Scientist: The target is the ADP-ribose pyrophosphatase YjhB, of the NUDIX family: MPSNLPAQPSDSSGGQGLLPPDGYPVRDSGDAWVVGPNGARFWGRYGAAGLLVHDCARGVLLQHRVEWSHFGGTWGIPGGARHEGESAETAALREAHEEAGVPEDHLRLLFTEVLDLKYWSYVTVVTRVLTPFEPIAGDAESLELRWVALDDVLTLPLHPKFAESWPSLRARLDTVS

The starting design is a 70-residue minibinder: SLQKRLVKEYMDMLRPNFPAYVAKMTGEIQEAADSGDYALARRKAQVLPAQTRLFKRVMAGLQAHYDALP

Predicted starting complex, target first:
């Protein structure tokens, strides 16, 4: 289940027995604020990750944040805080499934892009749709899910951190096509 | 604790956003009605109850998170 916190801070920012299953330790959720040296605040003790889903026919999957949220009314990608020991890929897929119904087995990983601030990090996991699916808005902070053609992304009011990343993501996405 | 204070500050940042959104939507509903676009006015008006329920649930979840912190 995603954090109950609105505005997806990550963009900025229990066995069958009495014992846990072998190789399956209880993980810290990572649900905490990280404060940088300049006072900037980011969500996720172990960093955050988001999933950029590209369908060659329909574009990229974006979610519209509810207007009263932090950076309300902006568009971005699904994502959230990484759990303790969780890879960025796993976190991004988990969050995208929870928030937008994205089925992991319909996708192929293309590349990752890392924003590393040293005291906090954000990983954009970029994927390609192999088998079409219809996204389903989760119960949370999204007004709408939409496939947006690559050339139309910059016409939308984007979450500031996604907007900063988009030119690099777009350029790399074009080279792997 | 620091985390408790940060959650409270986040809640306090969001708290005025919802009344501001309601005021904005109320104005848009009135403008649509004044222009004779009653279908648009009705569509916008129908959004407010769902958004109110969502906001209340989000604030309740944040309060629970706040209460669970040391």
């Amino acid at each position: 289940m995603p954090s109950n916190l609105p505005a997806q801070p990550s963009d900025s920012s229990g066995g069958q027995g009495l014992l846990p299953p072998d190789g399956y330790p209880v993980r810290d959720s990572g649900d905490a604020w990280v404060v940088g040296p300049n006072g900037a605040r980011f969500w996720g003790r172990y960093g955050a990750a988001g999933l950029l889903v590209h369908d060659c026919a329909r574009g990229v999957l974006l979610q519209h944040r509810v207007e009263w949220s932090h950076f309300g009314g902006t568009w971005g990608i699904p994502g959230g805080a990484r759990h303790e020991g969780e890879s960025a890929e796993t976190a991004a897929l988990r969050e995208a499934h929870e928030e937008a119904g994205v089925p992991e087995d319909h996708l192929r990983l293309l590349f990752t892009e890392v924003l590393d601030l040293k005291y906090w990090s954000y990983v954009t996991v970029v994927t390609r749709v192999l088998t079409p699916f219809e996204p389903i808005a989760g119960d949370a902070e999204s007004l709408e899910l939409r496939w947006v053609a690559l050339d139309d992304v910059l016409t939308l009011p984007l979450h500031p951190k996604f907007a900063e990343s988009w030119p690099s993501l777009r350029a790399r996405l074009d080279t792997v096509s | 604790s620091l985390q408790k204070r940060l959650v409270k500050e986040y809640m306090d940042m969001l708290r005025p956003n919802f009344p501001a959104y309601v005021a904005k939507m109320t104005g848009e509903i009135q403008e649509a009605a004044d222009s004779g676009d009653y279908a648009l006015a009705r569509r916008k008006a129908q959004v407010l109850p769902a958004q109110t329920r969502l906001f209340k649930r989000v604030m309740a979840g944040l309060q629970a998170h706040y209460d669970a912190l040391p």

Colleague: All the structures and binding effects we discuss are computed predictions, not measurements.

Scientist: What does R5E do in the binder's first helix?

Colleague: Predicted binding is essentially unchanged. Neither arginine nor glutamate keeps a steady contact with the target, which probably explains why reversing the charge matters so little. The parent sequence keeps R5.

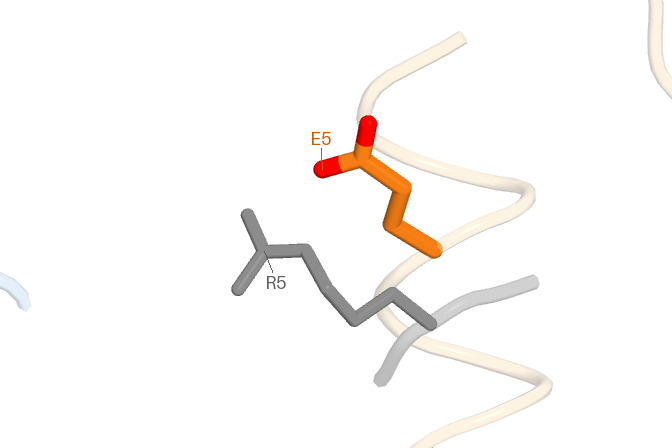
R5E, with the old side chain in gray and the new in orange; target residues would be blue, but none is close enough to draw. Here and below, any dashes link polar atoms that lie close in one sampled model; the description keeps to bonds found in a majority of the models.

Scientist: And F55Q, in the second helix?

Colleague: That is a large predicted loss. F55 packs against the target's W68. Glutamine still touches that tryptophan, but a polar amide is probably a poor substitute for a broad aromatic ring.

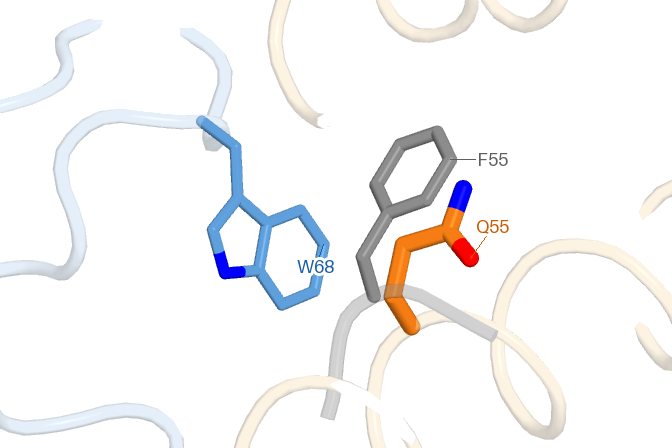
F55Q beside the target's W68.

Scientist: How does K24A fare in the first helix?

Colleague: The candidate is expected to be a weaker binder. K24 forms a salt bridge with the target's E67, while alanine, short and uncharged, makes no lasting contact. The missing charge pair is the likely cost.

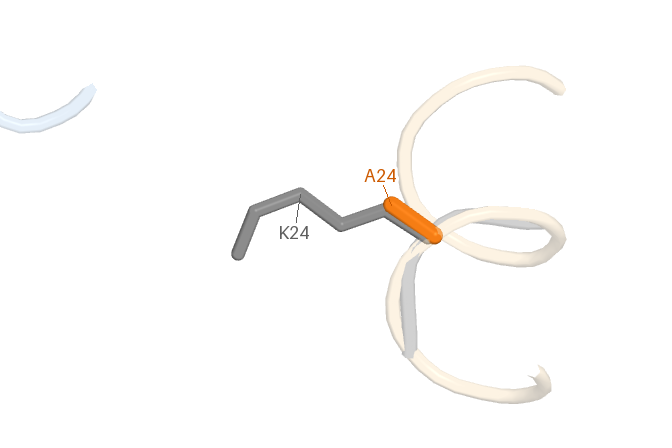
K24A, with the old binder laid onto the new pose and no target residue near enough to draw.

Scientist: What about E9R, in the same helix?

Colleague: It brings a predicted loss. E9 makes a salt bridge with the target's R41. The mutation puts a positive charge near that arginine, presumably turning attraction into repulsion.

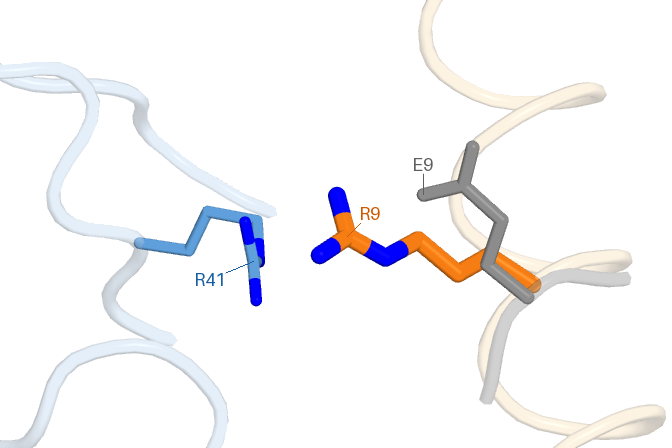
E9R beside the target's R41.

Scientist: Does R42E, in the second helix, change anything?

Colleague: Binding is expected to stay about the same. Position 42 has no stable contact with the target with either charge, and the parent sequence stays as it is.

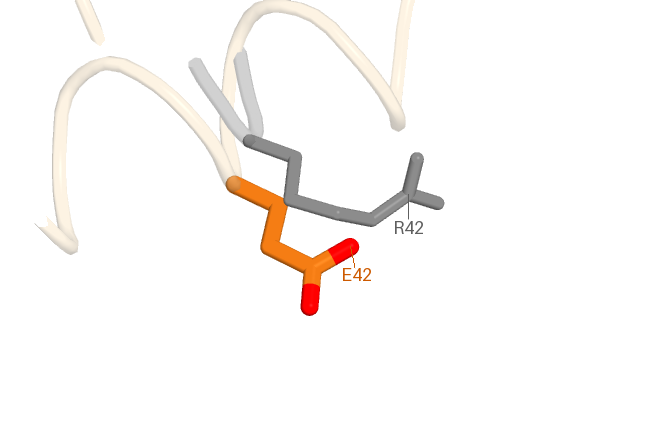
R42E, with no target residue within drawing range.

Scientist: What happens with Q51I, further along that helix?

Colleague: This candidate is expected to be a much weaker binder. Q51 hydrogen-bonds to the target's W68, which an isoleucine side chain cannot do. Losing that bond may be the cause, but the candidate has no reliably predicted binding pose, so its contacts are uncertain.

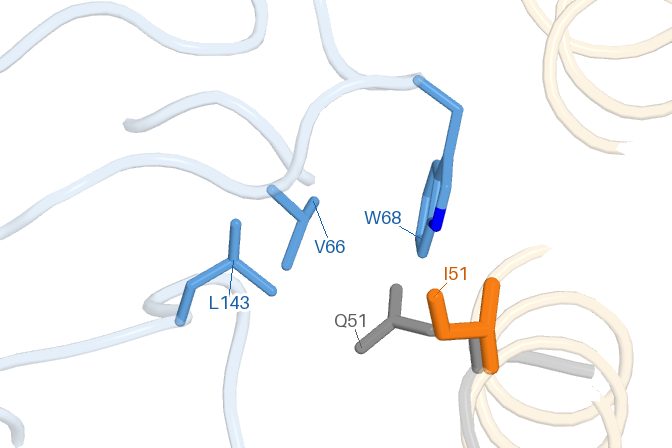
Q51I laid onto the earlier design's pose, with the target's V66, W68 and L143.

Scientist: And Y21E, in the first helix?

Colleague: The predicted loss is large. Y21 lies against the target's E67 and W68. Glutamate would remove the ring and bring a negative charge near E67, and either could hurt. That is only an inference, since the mutated binder cannot be placed on the target with confidence.

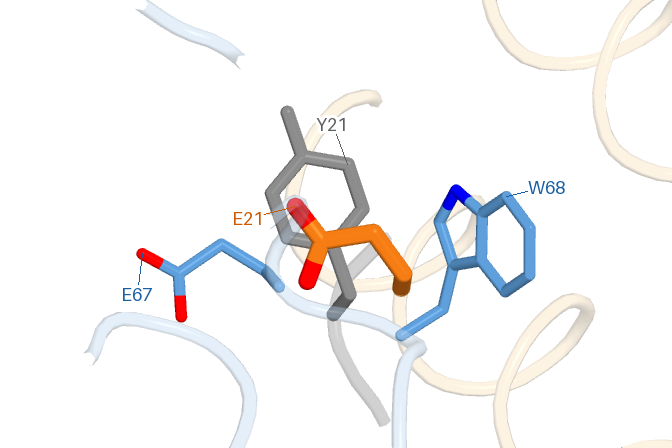
Y21E with the target's E67 and W68.

Scientist: What comes of Y10V, nearer the start of that helix?

Colleague: It is expected to be a weaker binder. Y10 packs against the target's W33 and H70, whereas valine reaches only W33. The binder's L14 picks up a contact with the target's W68, but that apparently does not make up for the smaller side chain.

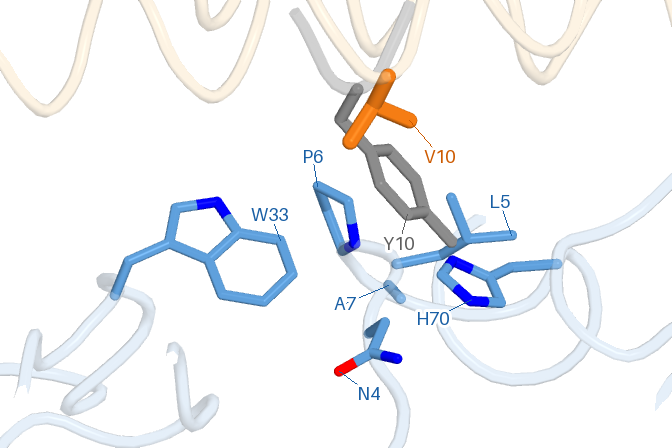
Y10V among the target's N4, L5, P6, A7, W33 and H70.

Scientist: How about E9D?

Colleague: There is no real predicted gain or loss. Aspartate is shorter than glutamate but keeps the salt bridge to the target's R41. Taken with E9R, this suggests that charge matters more than length here. The parent sequence retains E9.

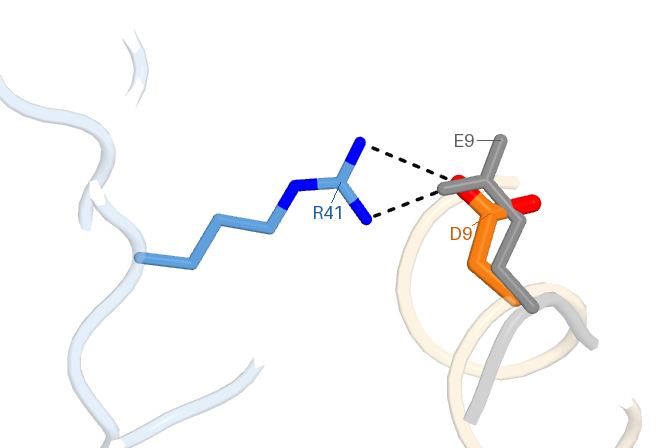
E9D next to the target's R41.

Scientist: What does V7Q do, also in the first helix?

Colleague: That candidate is expected to be a stronger binder. Valine only grazes the target's W33, while glutamine hydrogen-bonds to it. The longer, polar side chain seems to turn a marginal contact into a specific one. V7Q is carried into the parent sequence.

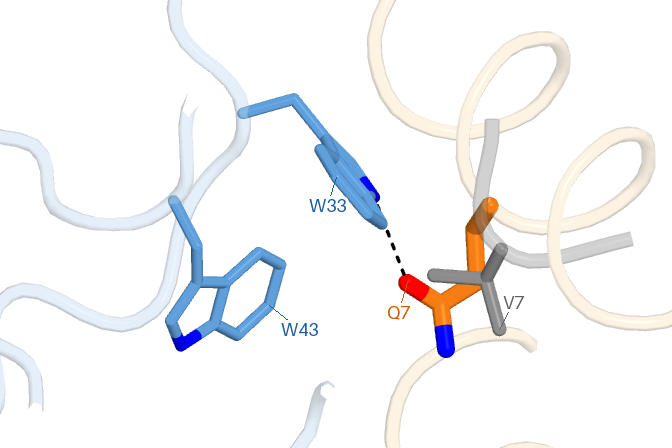
V7Q with the target's W33 and W43.

Scientist: On that background, what about A50R in the second helix?

Colleague: Predicted binding holds about level. Alanine and arginine both rest against the target's E141. Opposite charges might pair, but no salt bridge appears in the model, and A50 stays.

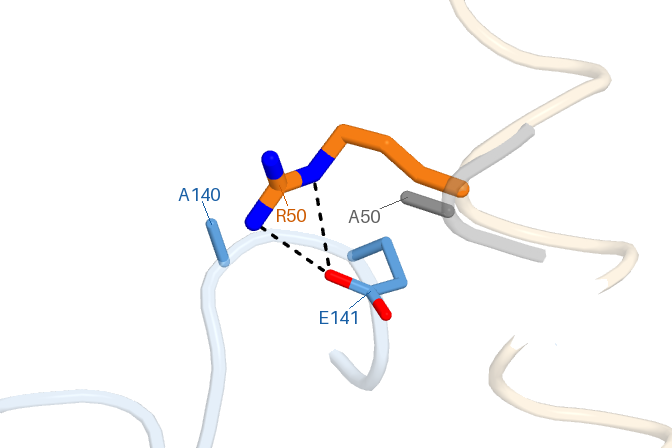
A50R near the target's A140 and E141.

Scientist: And F55Y?

Colleague: It is expected to bind about as well as the parent sequence, which keeps F55. Tyrosine preserves the packing against the target's W68. Elsewhere, the binder's Y10 gains contact with the target's L5, and the binder's L14 with the target's H70, to no clear benefit. Considering F55Q too, the ring appears to be what this position needs.

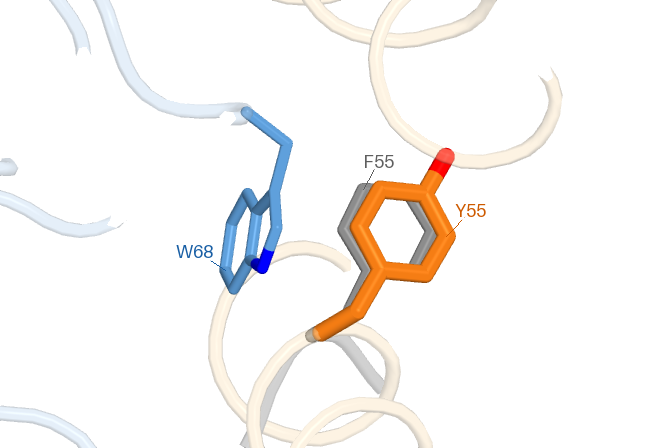
F55Y against the target's W68.

Scientist: How does its neighbor respond to L54V?

Colleague: With little predicted change. Leucine contacts the target's W68 and S142, and valine contacts W68 and A140, while the binder's A50 loses touch with the target's E141. Keeping a hydrophobic group against W68 may be enough. The mutation is not taken forward.

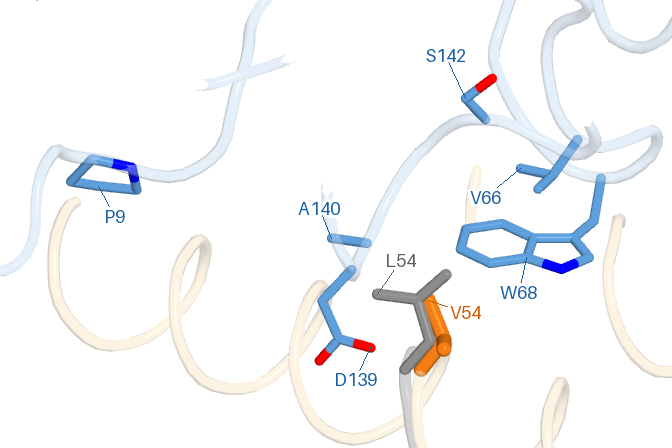
L54V with the target's P9, V66, W68, D139, A140 and S142.

Scientist: What about L14H, in the first helix?

Colleague: That is a large predicted loss. Leucine packs against the target's S69, and histidine touches both S69 and W68, so the contacts alone do not explain it. Perhaps a rigid, polar ring fits poorly where an aliphatic side chain sits comfortably.

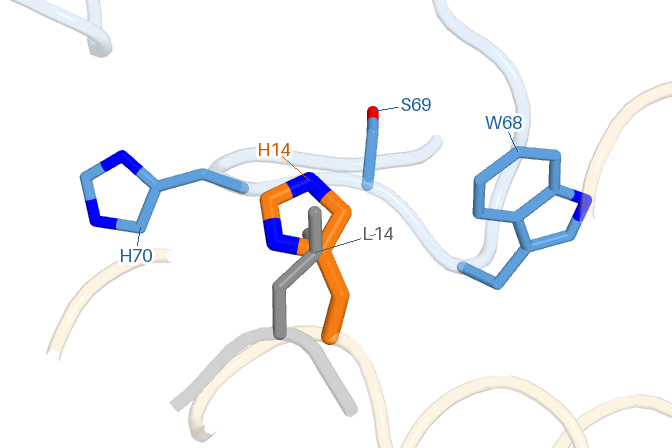
L14H alongside the target's W68, S69 and H70.

Scientist: Does L6I, in that same helix, make a difference?

Colleague: Hardly any is predicted. Leucine lies against the target's W33, V35 and R41, and isoleucine keeps W33 and R41. The V35 contact seems dispensable, though the parent sequence keeps L6.

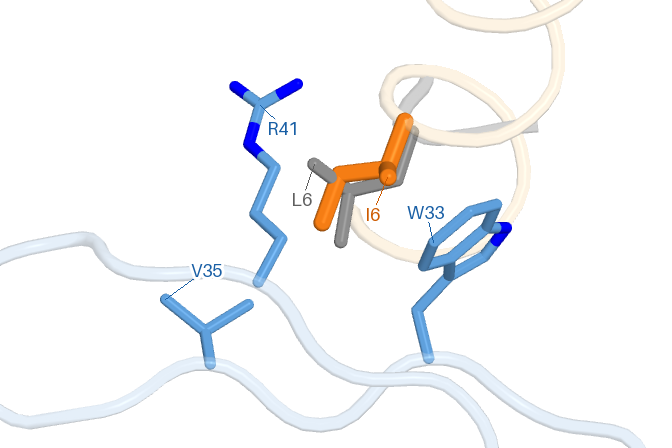
L6I with the target's W33, V35 and R41.

Scientist: And F18L, further along?

Colleague: The candidate is expected to be a weaker binder. F18 packs against the target's W68, which leucine only brushes, and the binder's A50 also loses its contact with the target's E141. L54V sheds that same contact without a predicted penalty, so poorer packing on W68 is the likelier cause.

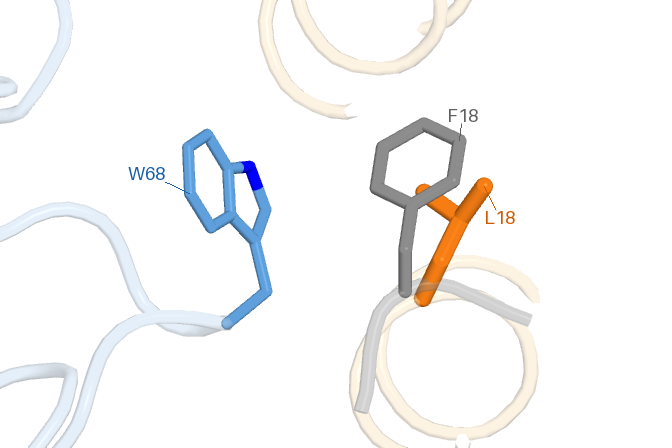
F18L beside the target's W68.

Scientist: What does P16R do, two residues earlier?

Colleague: It gives a predicted gain and joins the parent sequence. Neither residue holds a steady contact with the target, and the binder's Y10 loses its packing against the target's H70, so the contacts do not account for the result. Proline lacks the backbone NH used in helical hydrogen bonding, so replacing it may steady the first helix.

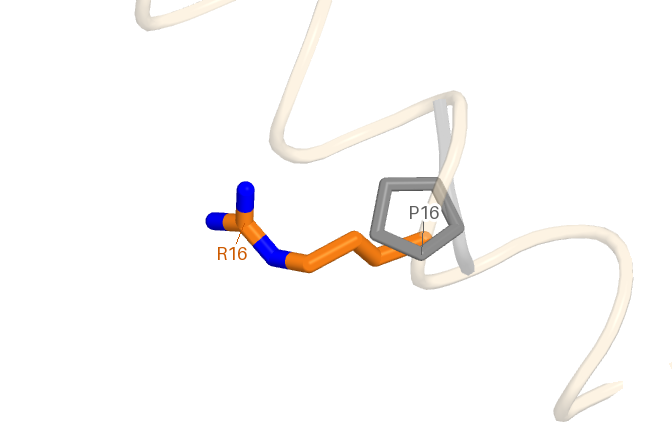
P16R, with no target residue close enough to be shown.

Scientist: Which design comes out best overall?

Colleague: The one carrying V7Q and P16R: SLQKRLQKEYMDMLRRNFPAYVAKMTGEIQEAADSGDYALARRKAQVLPAQTRLFKRVMAGLQAHYDALP

It is expected to be a much stronger binder than the starting design, and its interface is predicted with confidence.

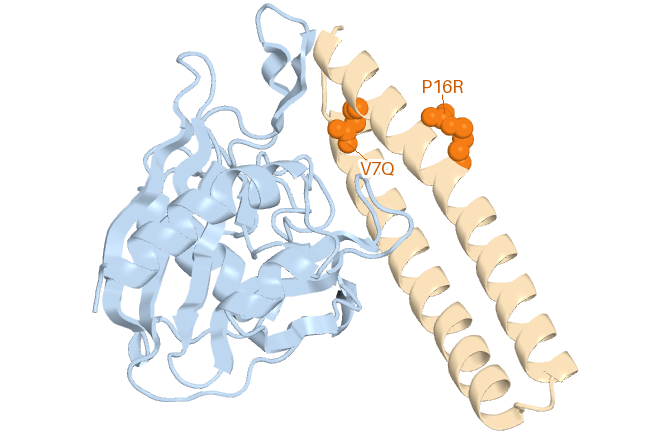
The final complex, with the target in pale blue, the binder in pale orange and the mutated side chains at positions 7 and 16 as orange spheres.

Scientist: So what does this target want from a binder?

Colleague: Above all, the predictions favor close packing around the target's loop residue W68. On the binder, that means aromatic rings at 18, 21 and 55, leucine at 14, a hydrophobic side chain at 54 and a hydrogen-bonding glutamine at 51. The binder's N17 and V58 also contact W68, though neither is tested by mutation.

At the target's strand residue W33, they favor a binder with leucine or isoleucine at 6, glutamine at 7 and a large ring at 10. They also favor an acidic residue at 9 facing the target's R41, lysine at 24 facing the target's E67, and arginine over proline at 16.

The binder's positions 5 and 42 appear indifferent to charge reversal. The predictions argue against a positive charge near R41, losing the salt bridge to E67 or the hydrogen bond to W68, histidine at 14, and trading the rings at 10, 18, 21 or 55 for non-aromatic side chains.